# Reading a nanobody interface on Pseudoduganella acylphosphatase

The nanobody covers a helical face of Pseudoduganella acylphosphatase, an adjoining loop and the exposed edge of a strand. The surface mixes acidic and basic side chains with small hydrophobic patches.

Target: MAIRLIIEGTVQGVGFRHALATEATALGLDGWVCNRRDGTVEACLRGPQDQVEALAAWSRHGPPGARVTGLTRTVADDGEIAGNGFHIAATR

Starting nanobody: EVQLVESGGGTVQPGGSLRLSCEVSGTISSSYDGGWDRQAPGKQRELVATITSRGVIVYADSVKGRFAISRDKDKNTVYLEMNNLKPEDTAVYYCDVFEIRGGRLTSLGSWGQGTQVTVSS

The two are predicted to dock like this:
Amino acid sequence: MAIRLIIEGTVQGVGFRHALATEATALGLDGWVCNRRDGTVEACLRGPQDQVEALAAWSRHGPPGARVTGLTRTVADDGEIAGNGFHIAATR
Amino acid sequence: EVQLVESGGGTVQPGGSLRLSCEVSGTISSSYDGGWDRQAPGKQRELVATITSRGVIVYADSVKGRFAISRDKDKNTVYLEMNNLKPEDTAVYYCDVFEIRGGRLTSLGSWGQGTQVTVSS
Repeated sequence: MAIRLIIEGTVQGVGFRHALATEATALGLDGWVCNRRDGTVEACLRGPQDQVEALAAWSRHGPPGARVTGLTRTVADDGEIAGNGFHIAATR
Repeated sequence: EVQLVESGGGTVQPGGSLRLSCEVSGTISSSYDGGWDRQAPGKQRELVATITSRGVIVYADSVKGRFAISRDKDKNTVYLEMNNLKPEDTAVYYCDVFEIRGGRLTSLGSWGQGTQVTVSS
């Protein structure tokens, strides 16, 4: 299962990307996370449905200091996730 | 307008138990995610537990095995059962509910009054 998250709120400058990557790695997910220039955090997640949903659920709260006001979940193309593992990608 | 009302806090001795309730009042879709955060004095607000509309549950490592999140969809209420409480659990506990519309989740008021939990000998 592969999904895209767009995470809105006070989500940049609070360690969100690193915390999300840590959680995704612990869950065994593949994909990436990045900041977007519009102030949001974007992630693509690939893995078992329950593990993908658990990370999405975690992302509604984020790390200490974050405040998520909205989250959009869409289907992602497997081609957006190259290889195995989870990493922080360049700002888009 | 939707309002969240947290209740069930109090003062207990270490090892004690409390059950927090978060009642959602107003008009809300039948699909929502619920969660609890907490903030101790001098600390940043942190995740405690969350439950999705499909029933997937995430706990903070510090509360796993001691806390249980659940909800009653008929009463639009999210519960947090806290067992084996420790002084480190002392904090104001806040409920957060995300309404789901068309694939988008929107937080409905995680910054209410909260409910105080104090664990002291």

Numbering is sequential along each chain, not an antibody scheme. All structures and binding changes here are computed, and none is confirmed by measurement.

Initially, the nanobody's CDR2 lies over target E53, A54 and A57, CDR1 and CDR3 meet R60, and the framework reaches H61. CDR3 also forms backbone hydrogen bonds with target T69, L71 and R73. Mutations are always in the nanobody, and the starting design is the first lead.

## V to H at position 56, F to W at position 98

Modeling suggests that these mutations cost affinity. In the lead, CDR2's V56 rests on target E53 and A54, and CDR3's F98 on R60. Both replacements are bulkier and may fit poorly, but the variant has no reliable pose to check.

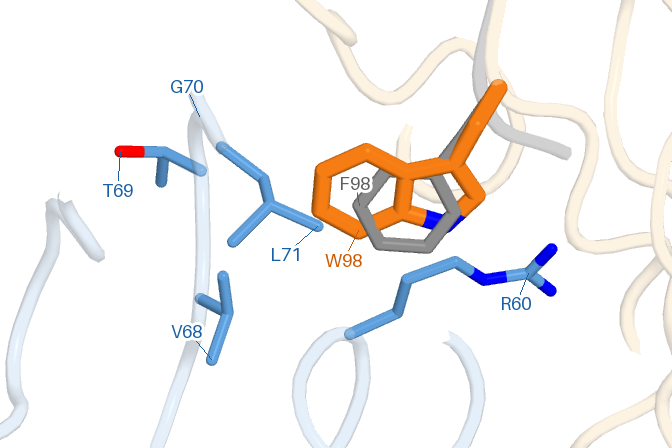
F to W at position 98 near target R60 and L71, with the old side chain gray, the new orange and the target blue. These views use one predicted model apiece and draw its polar contacts as dashes; only those that persist from model to model count as bonds in the text.

## T to N at position 52, R to H at position 54

This pair probably leaves the nanobody binding much less tightly. T52 hydrogen-bonds to target E53, and R54 forms a salt bridge with it. The variant's placement is uncertain, but shorter, mostly neutral histidine is an unlikely substitute for arginine.

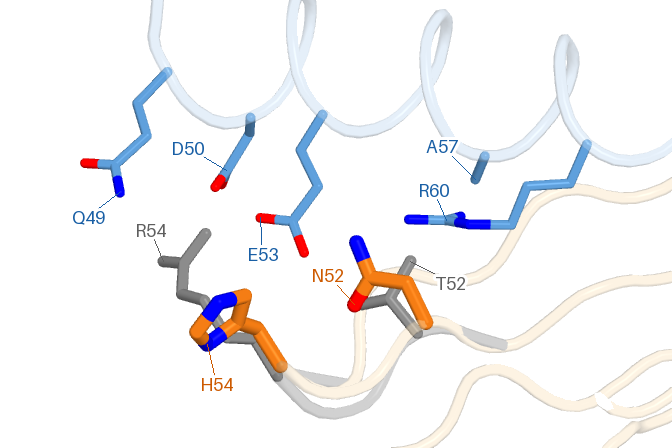
The mutations at 52 and 54 near target D50 and E53, overlaid on the lead's pose.

## V to A at position 58, L to F at position 105

This variant should, by prediction, bind less tightly than the current lead. Alanine loses CDR2's contact with target A54. In CDR3, F105 keeps leucine's contacts with target R60 and L71 and adds R73, but nearby S107 loses its backbone bond to T69. The losses may outweigh the extra packing.

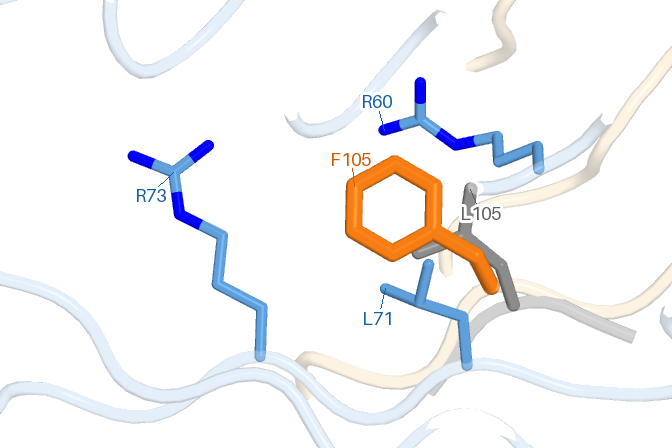
L to F at position 105 beside target R60, L71 and R73.

## D to Y at position 33, V to E at position 56

Modeling points to a large loss of affinity, with no dependable pose. Tyrosine cannot keep the salt bridge from CDR1's D33 to target R60, and glutamate puts negative charge beside target E53. Either could be responsible.

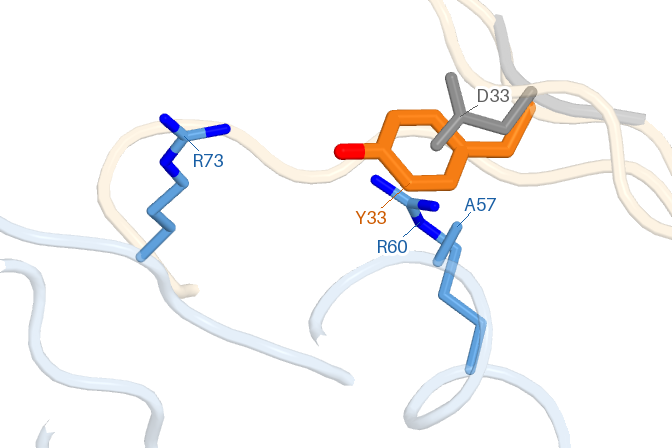
D to Y at position 33 near target R60, overlaid on the lead's pose.

## F to S at position 98, L to I at position 105

These mutations probably tighten binding, and the variant becomes the current lead. S98 still touches target R60 and adds a hydrogen bond, while I105 preserves leucine's contacts. Nanobody D96 gains a salt bridge to R60, perhaps because the ring's removal makes room. That may offset losing S107's backbone bond and T50's packing on target H61.

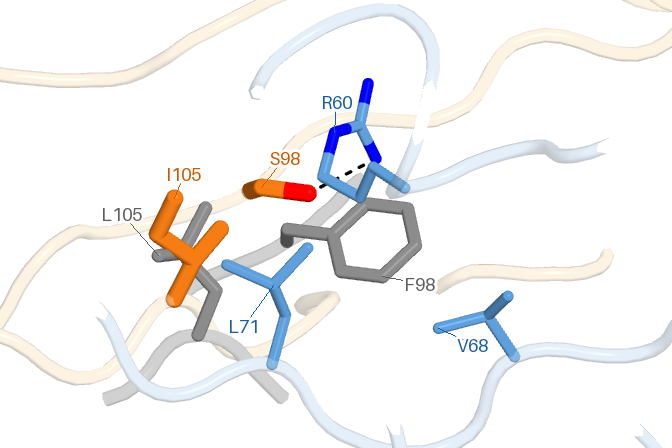
The mutations at 98 and 105 around target R60, V68 and L71.

## T to S at position 50, V to I at position 58

This variant is expected to bind less tightly than the current lead. I58 extends from target A54 to A57 and W58, but S50 only grazes A57, where threonine packs. The missing methyl group may matter, or isoleucine may crowd the helix.

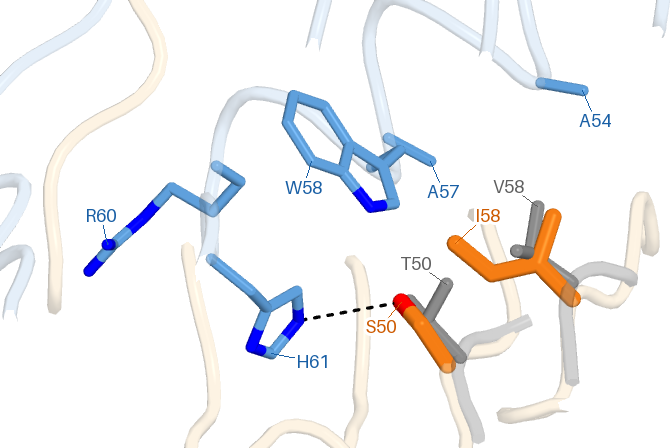
The mutations at 50 and 58 against target A54, A57, W58 and H61.

## R to S at position 54, I to M at position 105

Modeling suggests that affinity falls. The lead's R54 bridges both target D50 and E53, whereas serine offers one hydrogen bond to E53, and T52 loses its hold there too. M105 keeps isoleucine's contacts, so the lost charge is the likelier cause.

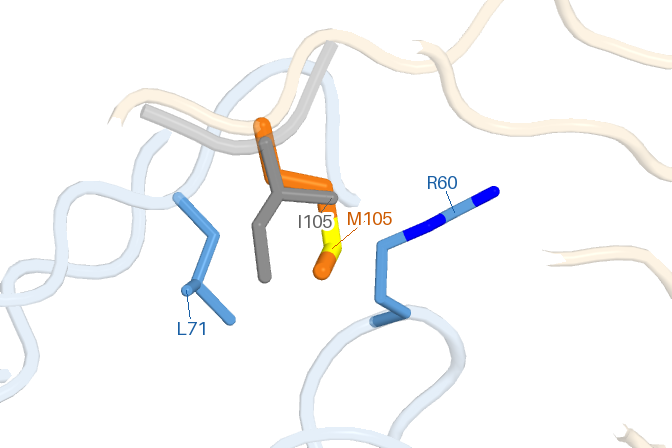
I to M at position 105 beside target R60 and L71.

## R to N at position 54, R to H at position 104

Binding is probably much weaker, and no clear pose emerges. The pair removes two positive charges: R54, facing target D50 and E53, and CDR3's R104, which bridges E8 and hydrogen-bonds to T72.

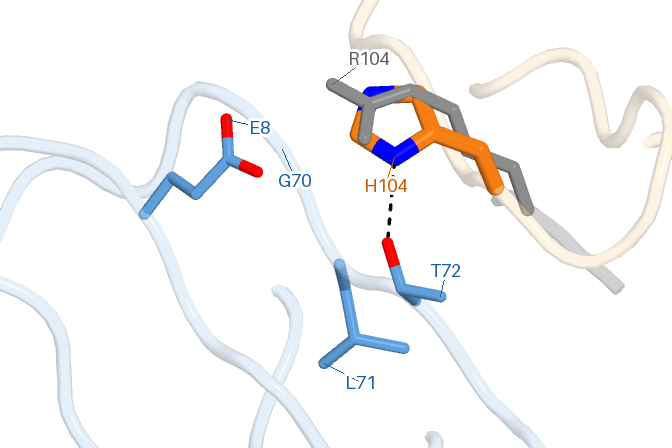
R to H at position 104 near target E8 and T72.

## D to Q at position 33, S to D at position 98

This variant should bind far less tightly in the model. The lead's D33 only brushes target R60, while S98 hydrogen-bonds to it. Moving the acid to 98 looks plausible, but might crowd negative charge near nanobody D96. With the pose unresolved, that remains a guess.

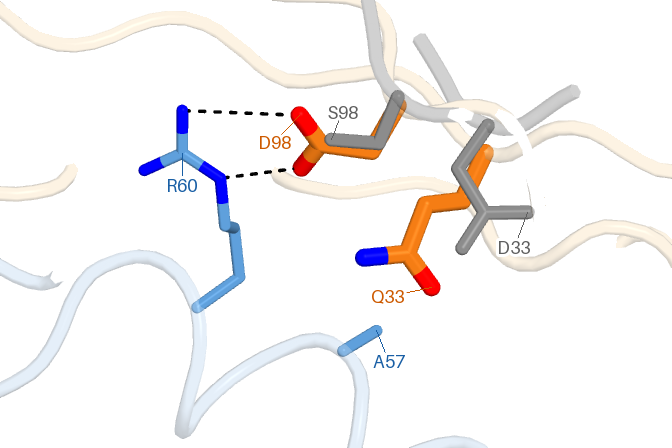
The mutations at 33 and 98 near target A57 and R60.

## G to K at position 35, R to N at position 54

Modeling suggests a steep drop in affinity and gives no trustworthy pose. G35 in CDR1 has no lasting target contact, though lysine needs much more room. Asparagine again removes R54's charge opposite target D50 and E53.

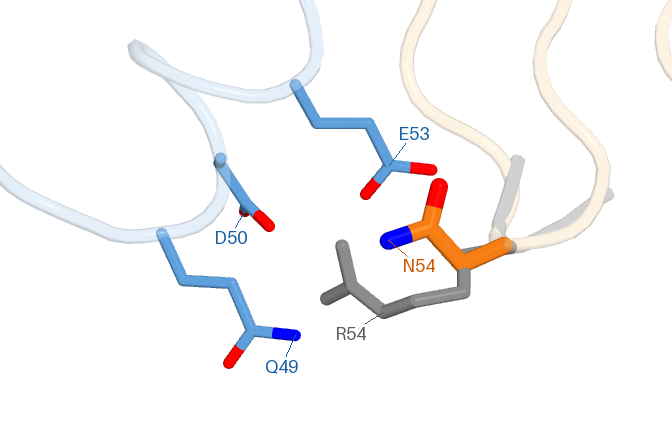
R to N at position 54 near target D50 and E53, overlaid on the lead's pose.

## G to D at position 103, S to P at position 107

This CDR3 pair probably strengthens binding and is carried forward. D103 keeps the backbone bond to target R73 and adds packing on T74. P107 lightly touches target V68, T69 and G70, where serine has no steady contact, and may stiffen the loop. Nanobody D96 also gains a hydrogen bond to target H61.

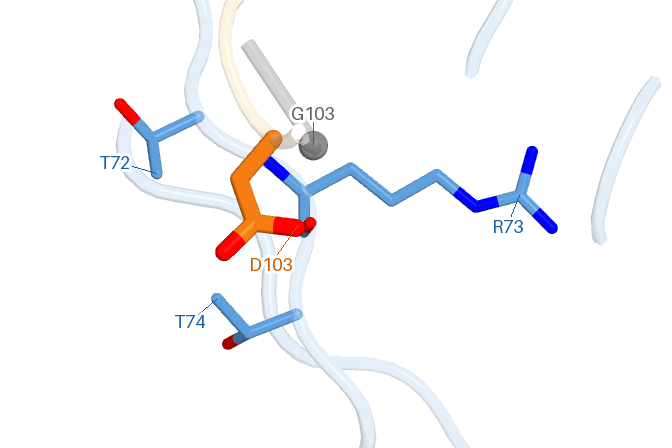
G to D at position 103 beside target R73 and T74.

## S to I at position 31, D to G at position 103

This variant is predicted to bind more tightly than the current lead and replaces it. Neither residue at CDR1 position 31 steadily touches the target, and glycine gives up T74 while keeping the bond to R73. The benefit may be indirect: nanobody Y32 now packs on target A57, and D33 hydrogen-bonds to H61.

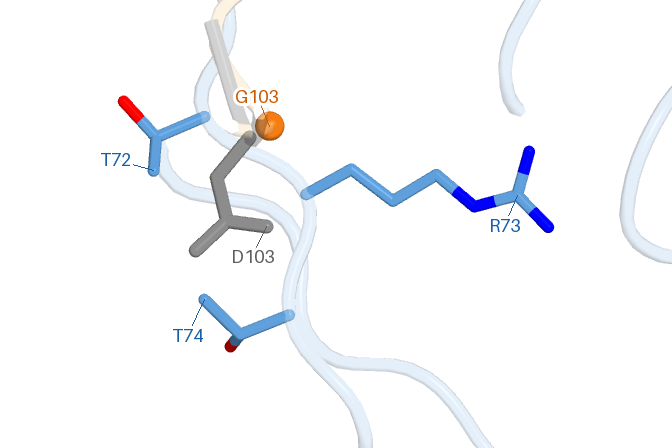
D to G at position 103 beside target R73 and T74.

## D to N at position 33, P to I at position 107

Modeling suggests a large loss of affinity. N33 touches target A57 but gives up aspartate's salt bridge to R60 and hydrogen bond to H61. I107 shifts from proline's contact with T69 to R60 and V68, and CDR2 loosens at E53. The new packing seems a poor trade for those polar contacts.

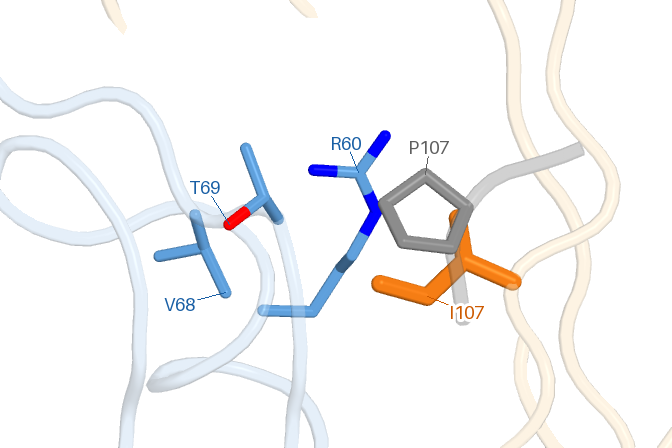
P to I at position 107 near target R60, V68 and T69.

## V to L at position 56, S to D at position 98

These mutations probably weaken binding greatly, leaving no well-defined pose. V56 lies against target D50, E53 and A54, and S98 against R60. Aspartate at 98 now features in two poor variants, although leucine's different branching could also contribute.

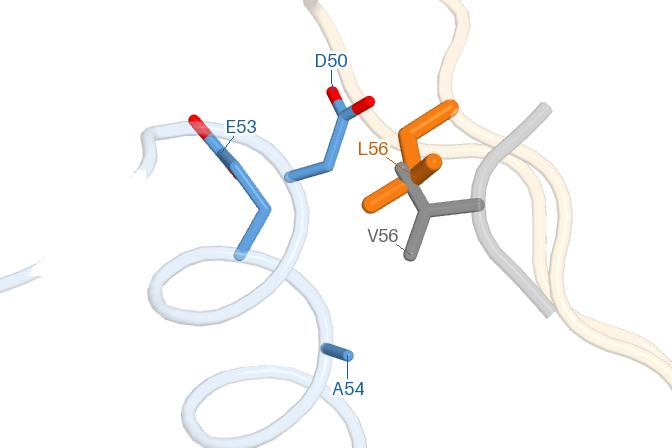
V to L at position 56 against target D50, E53 and A54.

## V to I at position 56, G to L at position 103

This variant should bind more tightly in the model, and it becomes the current lead. I56 keeps valine's branching near the backbone and its three target partners, while L103 retains the bond to R73. Nanobody D96 gains a backbone hydrogen bond with target R60, and Y32 loses its packing on A57. The contacts don't reveal which mutation helps.

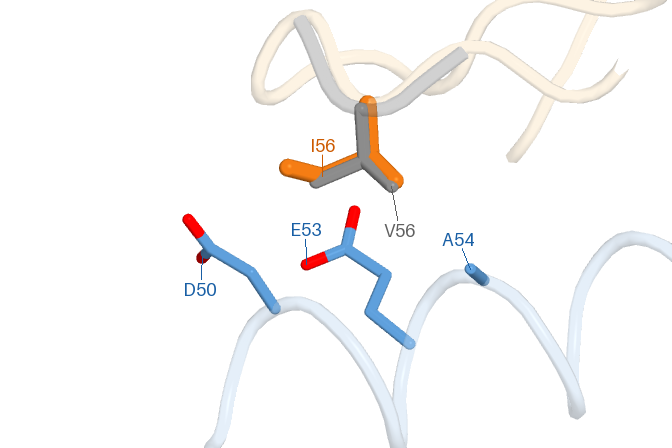
V to I at position 56 against target D50, E53 and A54.

## Y to W at position 32, S to E at position 98

Modeling suggests that affinity falls sharply. E98 adds a salt bridge to target R60, but W32 loses tyrosine's light contacts with the helix and R73. Nanobody D33 and T50 lose contacts with target H61, and D96 its backbone bond with R60. The new bridge may disrupt more than it supplies.

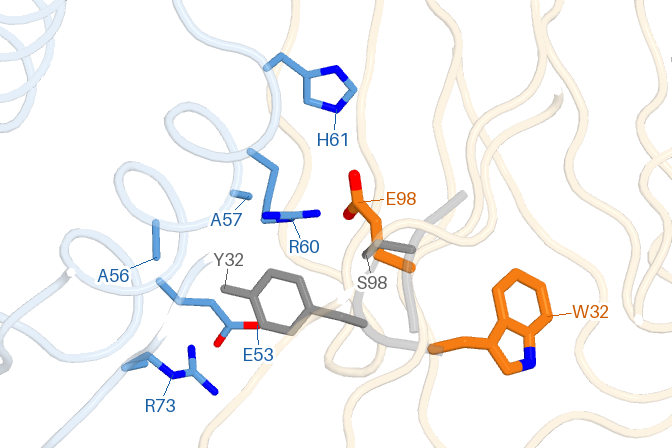
The mutations at 32 and 98 near target A57, R60, H61 and R73.

## R to Y at position 54, S to F at position 98

This pair probably leaves binding far weaker. F98 packs on target R60 and H61, but Y54 has no stable contact, and T52 also lets go of E53. Aromatic packing apparently cannot replace the salt bridges to target D50 and E53.

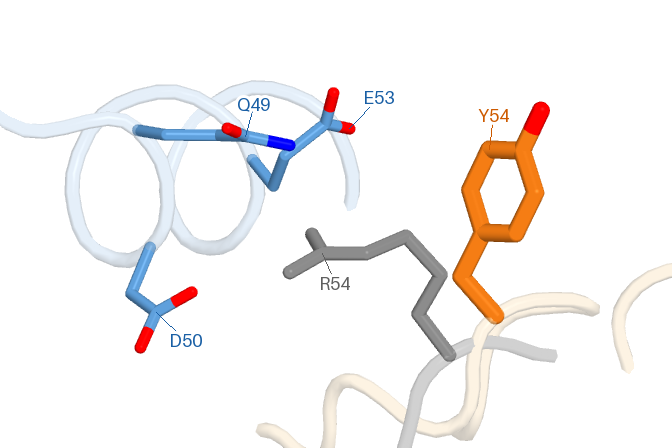
R to Y at position 54 near target Q49, D50 and E53.

## Y to N at position 32, T to R at position 52

This variant is expected to bind much less tightly than the current lead. Y32 only skims the target, while T52 packs on E53 and hydrogen-bonds to it. Arginine complements that acid but may be too long here, though no firm pose is available to show it.

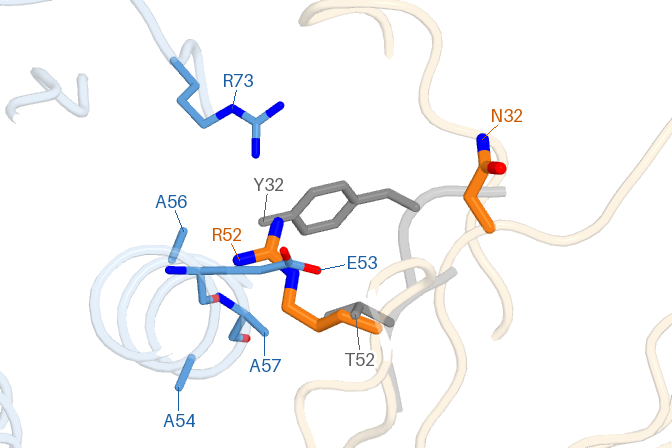
The mutations at 32 and 52 near target E53 and A57, overlaid on the lead's pose.

## What the predictions favor

The best design comes from the trial with V to I at position 56 and G to L at position 103. It also carries I31, S98, I105 and P107, has a confidently modeled interface, and is predicted to bind far better than the start.

Final nanobody: EVQLVESGGGTVQPGGSLRLSCEVSGTISSIYDGGWDRQAPGKQRELVATITSRGIIVYADSVKGRFAISRDKDKNTVYLEMNNLKPEDTAVYYCDVSEIRGLRITPLGSWGQGTQVTVSS

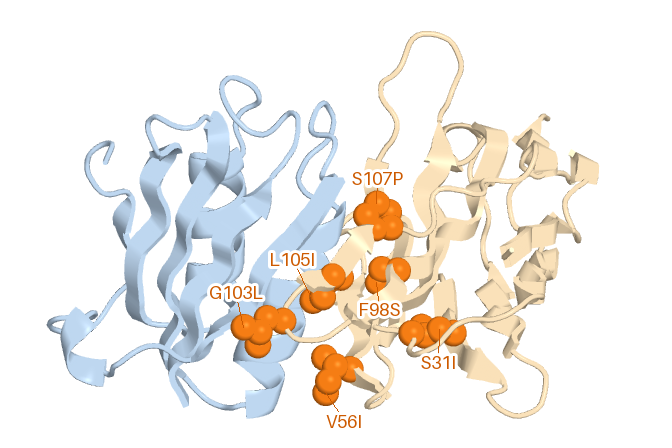
The final complex, with the target pale blue, the nanobody pale orange and mutated side chains as orange spheres.

Every trial changes two residues, so individual preferences are inferences. Against the target's acidic D50 and E53, the predictions favor arginine at nanobody position 54, with compact, hydrogen-bonding threonine at 52. The neighboring helix surface suits isoleucine at 56, valine at 58 and threonine at 50.

Target R60 and H61 favor aspartates at nanobody positions 33 and 96, with small, neutral serine at 98. Along the target's strand, the models favor backbone bonds from 103 and 105 to R73 and L71, isoleucine at 105, proline at 107, and R104 facing target E8. Position 103 accepts varied side chains.

The predictions argue against removing the charges at 33 or 54, putting an acid or a ring at 98, and adding packing at the expense of established polar contacts.